Designing a minibinder against a DUF6884 domain-containing protein

The target is a DUF6884 domain-containing protein, with the sequence: MKIYITHCSAQKNDLVKGSAVPPDVLYTSSKIQGFINNCKKLNVEWAIFSDLYGVIFSYEQIEWYDKHPNKVTETEYQQLLSEFDEKLRNYSEIWFYHHPKYFHKIYKRILDETTLKNKLHTFTHIYEIT

The starting binder is: VELTEEEIAQARIDARIEQYAGQEKDARYYIYGARPLSPEELEAEVEQFFQEILAILRRKRLEELLQ

Here is the predicted structure of the unmutated complex.
């Protein structure tokens, strides 16, 4: 059982502020929508990694937020890492999006420090999703 | 392996979207100590992504033919 994950974006749906909504309603960037639509078309599991909420599965509902990855504290980071490992432990393959040049140090740190490293893979282009 | 004109056009659109996603406000300055890219450098990145996507699509088409 495999899952594809991309990190969040600042671009969000302001019309849903104050309501819990699924991530495909919350995130509005063309990149994230393209990722989600491709995963749905291929019927593969997907999630969004949020700087605030951590791993958000497609069926979860979350509220609008504004969190810059540079504002993640060490305590918050340790929580994000712990929840990453807990939520993803039962997958046999974990595919995390990695831009070749622009990849925030917090995401790189998760990938380097996760206990799930042995089943972790990266991808750069949505066309790699299979 | 030959791709359709539609597949090639979509790959170019996707390459530009992916390049833009890497330049989301503030991300470059925090990850790589990056400087703003010139228009020429931006187009070179789009072209590189486009060629990488085409390579993936051609490889997938070949794998389908061998299956």
């Amino acid at each position: 059982m495999k899952i594809y994950i991309t990190h969040c974006s600042a671009q969000k749906n302001d019309l849903v502020k104050g309501s819990a909504v699924p991530p495909d309603v919350l995130y509005t960037s063309s990149k994230i929508q393209g990722f989600i639509n491709n995963c749905k078309k291929l019927n593969v599991e997907w999630a969004i990694f949020s700087d605030l909420y951590g791993v958000i599965f497609s069926y979860e509902q979350i509220e609008w937020y504004d969190k810059h990855p540079n504002k993640v504290t060490e305590t918050e980071y340790q929580q994000l890492l712990s929840e990453f490992d807990e939520k993803l432990r039962n997958y046999s393959e974990i595919w995390f999006y990695h831009h070749p040049k622009y990849f925030h140090k917090i995401y790189k740190r998760i990938l380097d420090e996760t206990t799930l490293k042995n089943k972790l893979h990266t991808f750069t282009h949505i066309y790699e999703i299979t | 392996v030959e791709l359709t004109e539609e597949e090639i056009a979509q790959a170019r659109i996707d390459a530009r979207i992916e390049q833009y996603a890497g330049q989301e406000k503030d991300a470059r300055y925090y990850i790589y100590g990056a400087r703003p890219l010139s228009p020429e450098e931006l187009e070179a990145e789009v072209e590189q992504f486009f060629q990488e996507i085409l390579a993936i699509l051609r490889r997938k088409r070949l794998e389908e033919l061998l299956q």

Every structure and binding outcome here comes from computation, with no experimental measurement behind it.

What does A21Q+E45F do to the starting binder, the first template?

Prediction: Affinity is lower, so the template is kept. Binder Ala21, in helix 1, rests against target Lys31, while binder Glu45, in helix 3, forms a salt bridge with target Lys101 and a hydrogen bond with Tyr102. Phenylalanine can make neither bond, a plausible cost, though the variant has no reliable pose to confirm it.

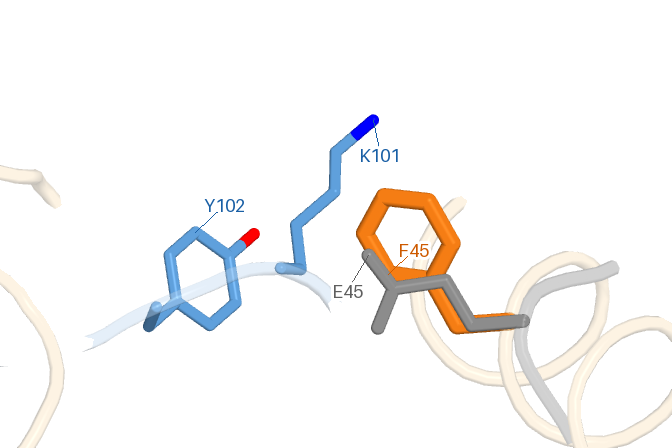
E45F beside target Lys101 and Tyr102, with the old side chain gray, the new one orange and target residues blue. These views use one predicted model apiece and draw its polar contacts as dashes; the text goes by what most predictions agree on, which may be fewer bonds.

How does A21Y+I31R+Y32L+E52D compare with the template?

Prediction: It is a poorer predicted binder, with an uncertain placement, and is dropped. Tyrosine may crowd target Lys31, and arginine puts charge where binder loop residue Ile31 meets target Tyr102. Aspartate shortens the side chain bonding to target His125. Binder Tyr32 only grazes the target, but no mutation can be singled out.

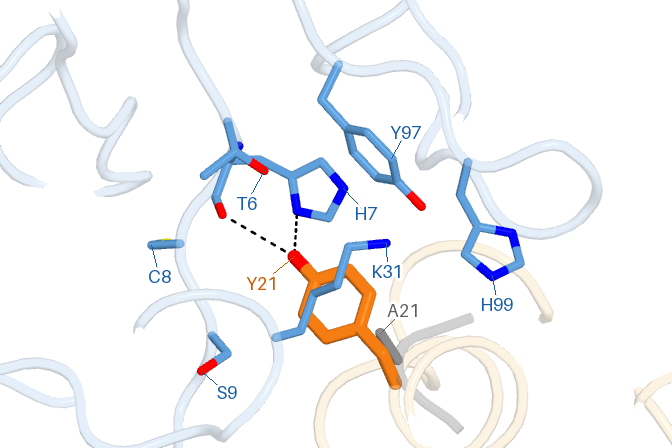
A21Y with nearby target residues, including His7, Lys31, Tyr97 and His99.

What happens with R28K+L37M?

Prediction: Affinity is about the same, and the template stays. In binder helix 2, Arg28 has no lasting contact, whereas Lys28 forms a salt bridge with target Asp66, touches Ala10 and bonds through its backbone to His68. Binder Met37 lies against target Tyr102, which leucine only brushes. Binder Glu45 loses its hydrogen bond to that tyrosine, perhaps offsetting the gains.

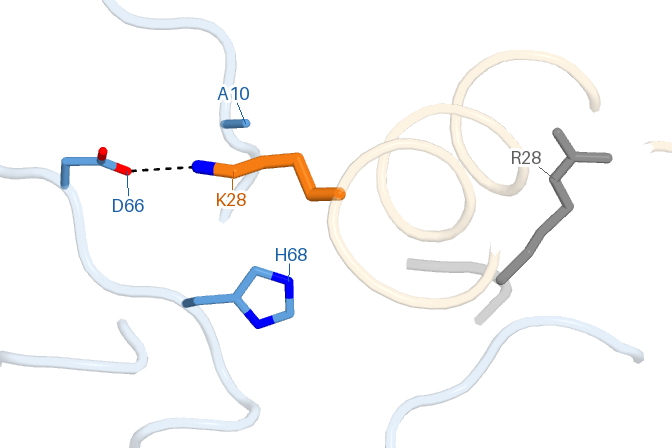
R28K near target Ala10, Asp66 and His68, with the old binder overlaid on the new pose.

What about A11S+A21V, both in helix 1?

Prediction: The pair comes out far behind and is discarded. Binder Ala11 hardly reaches target Tyr127, and Ala21 sits against target Lys31. Serine and valine both favor helices less than alanine, and branched valine takes more room. Either effect could matter, but no dependable pose emerges.

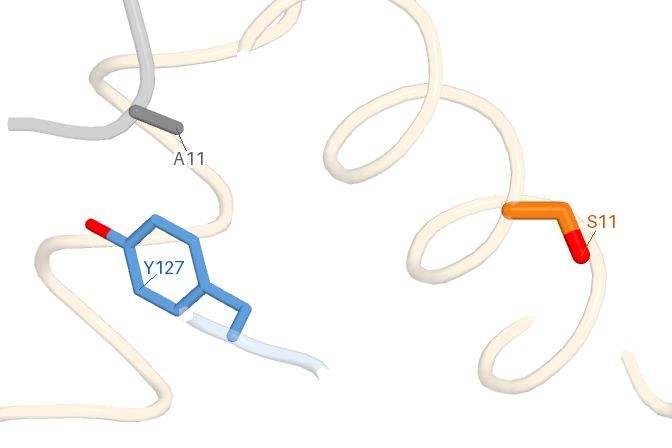
A11S near target Tyr127, with the variant overlaid on the template's pose.

How does A21L+Q23G+L37S+E52K fare?

Prediction: It is expected to be a weaker binder and is set aside, its pose unresolved. Binder Ala21 again grows, and lysine reverses the charge of binder Glu52, which accepts a hydrogen bond from target His125. Those look likelier costs than trimming binder loop residues Gln23 and Leu37, which only skim target Tyr102.

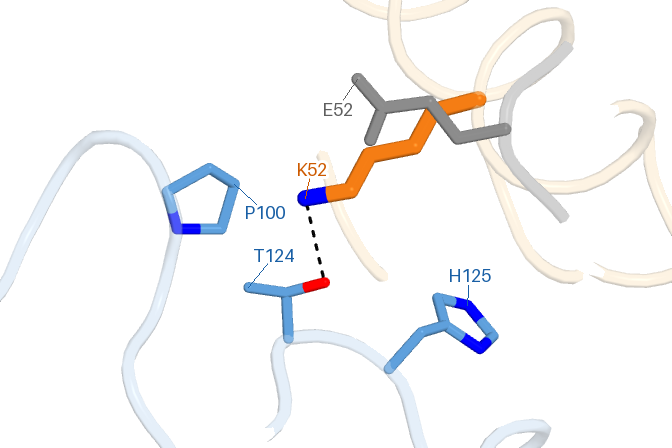
E52K near target Pro100, Thr124 and His125.

What is the effect of G22D+E24D?

Prediction: Affinity is lower, and the template stands. Binder Gly22 ends helix 1 close to target His99 and Tyr102, where aspartate adds bulk and charge. Binder loop residue Glu24 bonds to target Ser9 and touches Ala10, and aspartate has less reach. Without a trustworthy pose, the cause remains open.

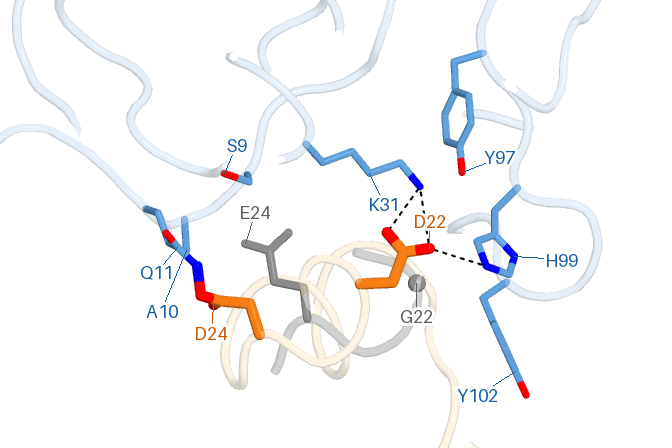
G22D and E24D among target residues including Ser9, Ala10, His99 and Tyr102.

Where does G22Q+E52K rank?

Prediction: It falls far behind, has no clear placement and is dropped. Even an uncharged replacement for binder Gly22 may be awkward near target His99 and Tyr102, since glycine allows unusual backbone angles. However, binder Lys52 also removes the carboxylate facing target His125, and the two effects cannot be separated.

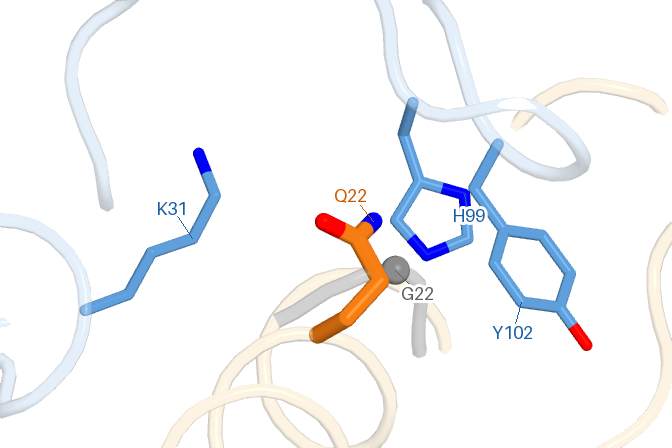
G22Q near target Lys31, His99 and Tyr102.

What does Y30D+L57N change?

Prediction: The variant is a poorer predicted binder and is not kept. Binder Leu57, in helix 3, lies against target Tyr127, and polar asparagine probably suits that ring less well. Binder loop residue Tyr30 has no persistent target contact in this template, so its part is unexplained, and the variant's pose is uncertain.

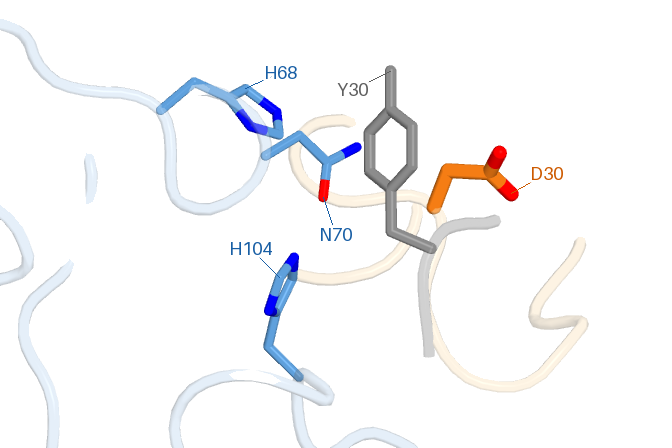
Y30D near target His68, Asn70 and His104, with the variant overlaid on the template's pose.

How does R28W+Y30N+Y32W+I53F perform?

Prediction: Affinity is lower, leaving the template in place. Binder Ile53, in helix 3, fits against target His125 and Tyr127, where phenylalanine may be too bulky. The other three binder positions have little or no contact in this template, and no convincing pose shows what their replacements do.

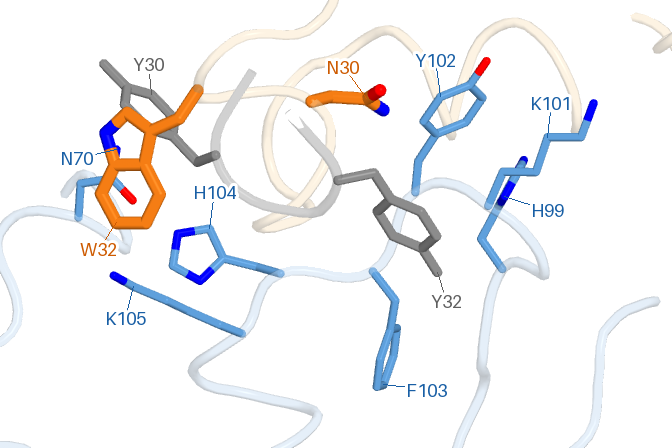
Y30N and Y32W near target residues including Tyr102, Phe103 and His104, overlaid on the template's pose.

What comes of A11Y+I17D?

Prediction: A weaker binder is expected, and neither mutation is retained. Binder Ile17 packs against target Ser30 and Lys31. Aspartate might seem a natural partner for lysine, but it gives up nonpolar surface and favors helices poorly. Binder Tyr11 also adds bulk near target Tyr127. The pose is too doubtful to tell which matters.

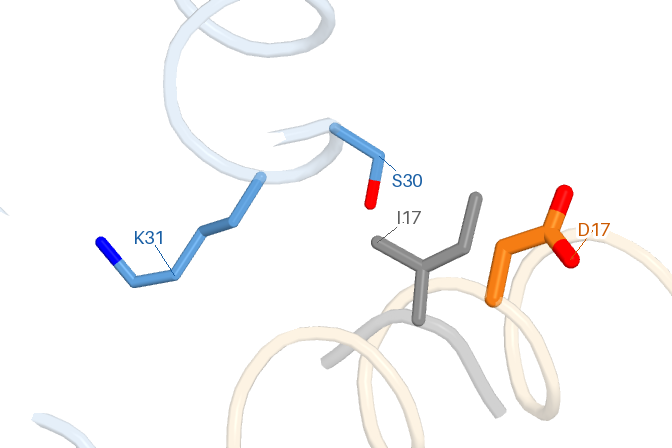
I17D beside target Ser30 and Lys31.

How does the binder respond to I31M+E45D+F49W+I53K?

Prediction: It comes out behind the template, which is kept. Binder Phe49 lies against target His99, Pro100 and His125, and tryptophan may overfill that spot. Binder Lys53 brings charge to the neighboring nonpolar contact, Asp45 has less reach toward target Lys101, and Met31 alters the contact with target Tyr102. No firm pose tests these ideas.

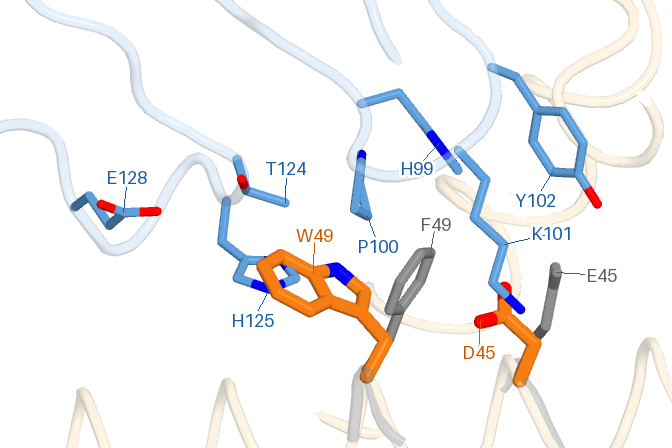
F49W and E45D near target residues including His99, Pro100, Lys101 and His125, overlaid on the template's pose.

What about F49K+E52D, both in helix 3?

Prediction: Affinity is much lower, and the pair is discarded. Binder Phe49 and Glu52 both engage target His125. Losing the aromatic ring while shortening the hydrogen-bonding side chain plausibly loosens this patch, although the variant cannot be placed with confidence.

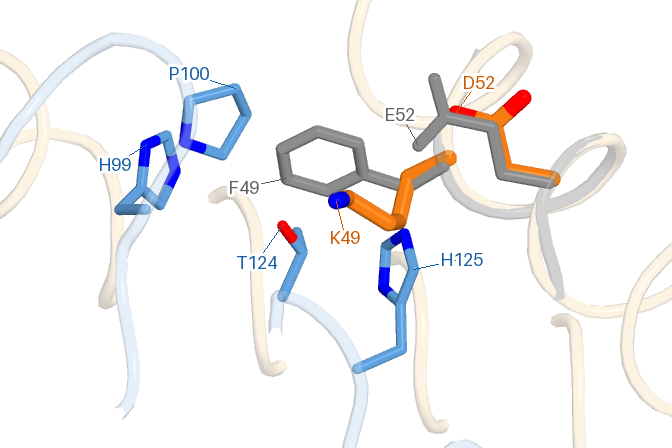
F49K and E52D near target His99, Pro100, Thr124 and His125, overlaid on the template's pose.

What does E24D+R28F+E45D+I53L do?

Prediction: It is a poorer predicted binder, so the template remains. Three mutations look conservative, yet each alters a contact: binder Glu24 with target Ser9, binder Glu45 with target Lys101, and binder Ile53 with target His125 and Tyr127. Binder Phe28 also removes a positive charge. Reach and shape may matter, but the pose is unsettled.

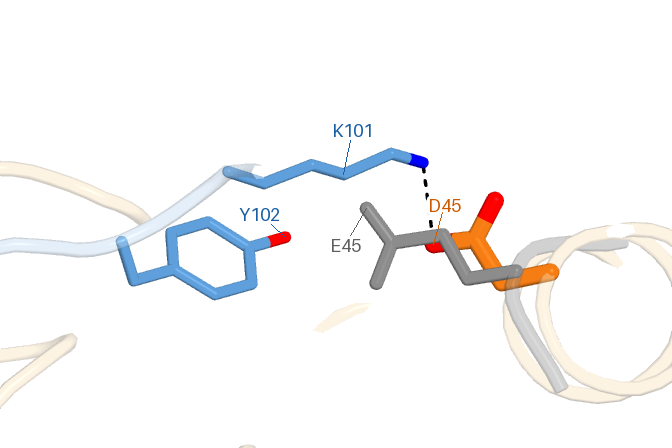
E45D beside target Lys101 and Tyr102.

How does Q19E+E24G+R35E+E40A compare?

Prediction: Affinity is higher, and this becomes the template. In helix 1, binder Glu19 packs and hydrogen-bonds with target His99, where glutamine had no stable contact. Binder Gly24 gives up the contacts with target Ser9 and Ala10, but binder Asp26 now bonds to Ser9. Binder Glu18 switches from target His125 to Tyr97, and binder Glu45 loses its bond to target Tyr102. Binder positions 35 and 40 make no regular contact before or after. The new bonds may explain the gain, though no mutation is tested alone.

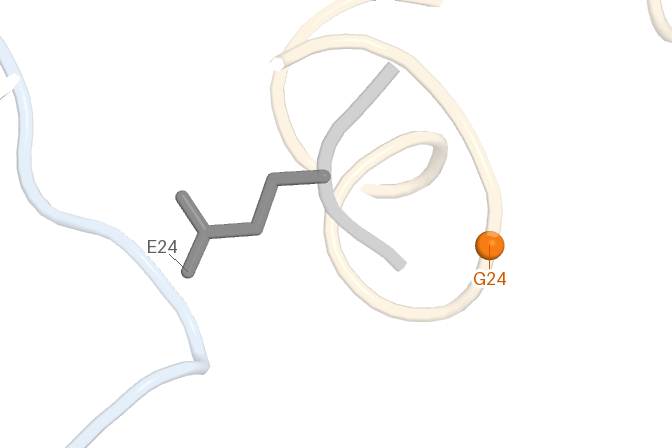
E24G, with the old binder overlaid on the new pose and no target residue close enough to draw.

What happens with R28E+Y29R in helix 2?

Prediction: The variant is expected to be a much weaker binder and is dropped. In the current template, binder Arg28 forms a salt bridge with target Asp66 and touches His68 and Pro69; glutamate keeps none of this. Binder Tyr29 nestles among target Cys8, Ser9, Ala10, Pro69 and Tyr107, with a backbone bond to His104. Binder Arg29 takes over the salt bridge and bonds to the backbone of target Lys67, but loses Cys8, Ser9, Tyr107 and His104. Binder Ala21, Asp26 and Tyr32 also lose contacts. Moving the charge apparently cannot make up for the lost packing.

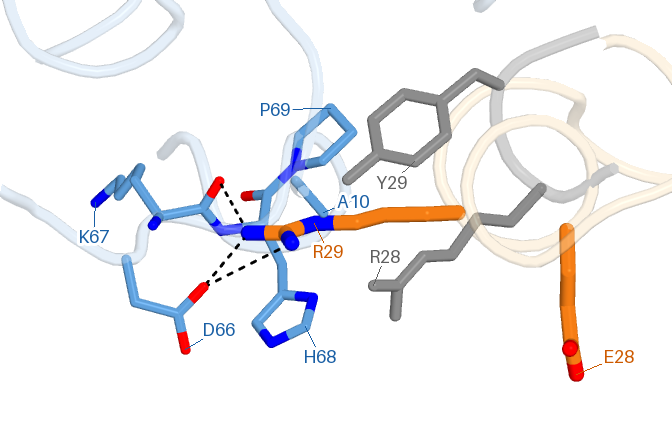
R28E and Y29R near target Ala10, Asp66, Lys67, His68 and Pro69, with the old binder overlaid on the new pose.

Where does F49L+I53V leave the design?

Prediction: It lands far behind, and the template is unchanged. Binder Phe49 covers target His99, Pro100, Thr124 and His125, while binder Ile53 meets target His125 and Tyr127. Both replacements stay hydrophobic but are smaller, suggesting that this surface needs filling, though no reliable pose confirms a gap.

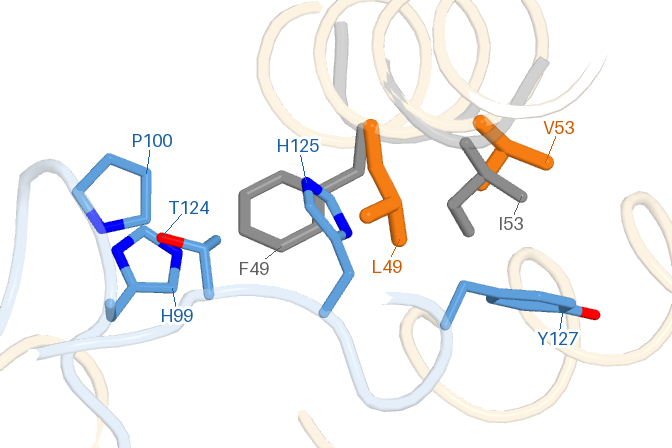
F49L and I53V near target His99, Pro100, Thr124, His125 and Tyr127, overlaid on the template's pose.

What is the effect of K25E+P36S?

Prediction: Affinity is much higher, and both mutations enter the template. In helix 2, binder Glu25 settles against target Ala10, which lysine only grazes. Binder loop position 36 has no regular contact as proline or serine. Binder Glu18 returns from target Tyr97 to His125, and binder Tyr29 gains target His7. Added negative charge or a freer loop may improve the fit, but these modest contact changes do not fully explain so large a gain.

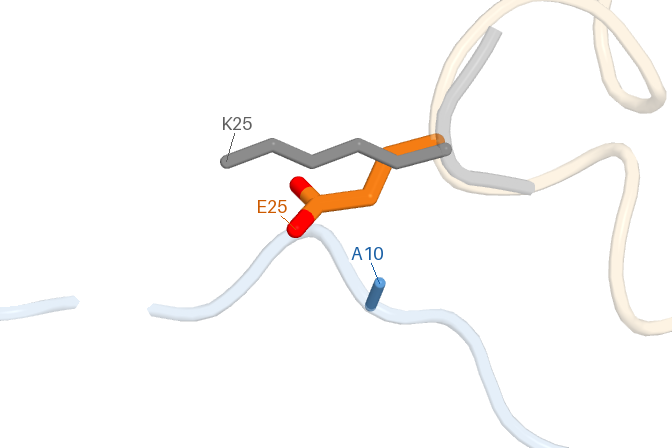
K25E beside target Ala10.

The best design overall carries Q19E+E24G+K25E+R35E+P36S+E40A. It has a confidently modelled interface and a predicted affinity far above the starting binder's.

Its sequence is: VELTEEEIAQARIDARIEEYAGQGEDARYYIYGAESLSPAELEAEVEQFFQEILAILRRKRLEELLQ

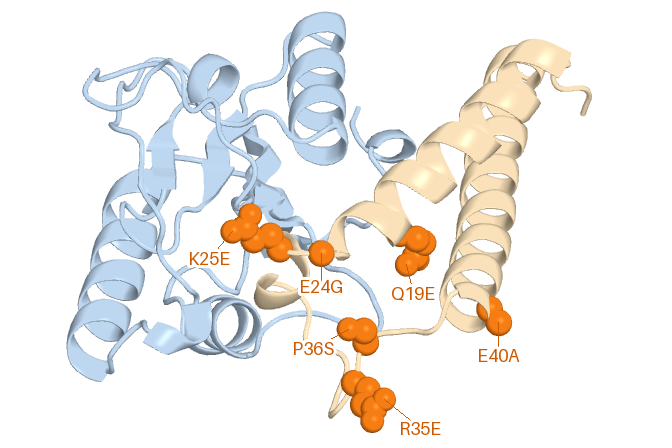
The final complex, with the target pale blue, the binder pale orange and side chains that differ from the start as orange spheres.

What does this target want from a binder?

The predictions favor well-fitted hydrophobic side chains on helix 3: binder Phe49, Ile53, Ile56 and Leu57 over target His99, Pro100, His125 and Tyr127. They also favor aromatic packing, with binder Tyr29 against target His7 to Ala10 and binder Tyr30 against target Tyr97, His99 and Tyr102.

Acidic binder residues supply many of the modelled polar contacts: Asp14 to target Tyr127, Glu18 and Glu52 to His125, Glu19 to His99, Asp26 to Ser9 and Gln11, and Glu45 to Lys101. Binder Arg28 provides a positive partner for target Asp66, and binder Ile17 and Ala21 pack at target Lys31.

Because mutations are always combined, cautions about single positions remain inferences. The predictions disfavor enlarging binder Ala21 or Gly22, resizing or charging Phe49 and Ile53, shortening Glu45 or Glu52, making Ile17 or Leu57 polar, and trading the Arg28 and Tyr29 pair for a relocated salt bridge.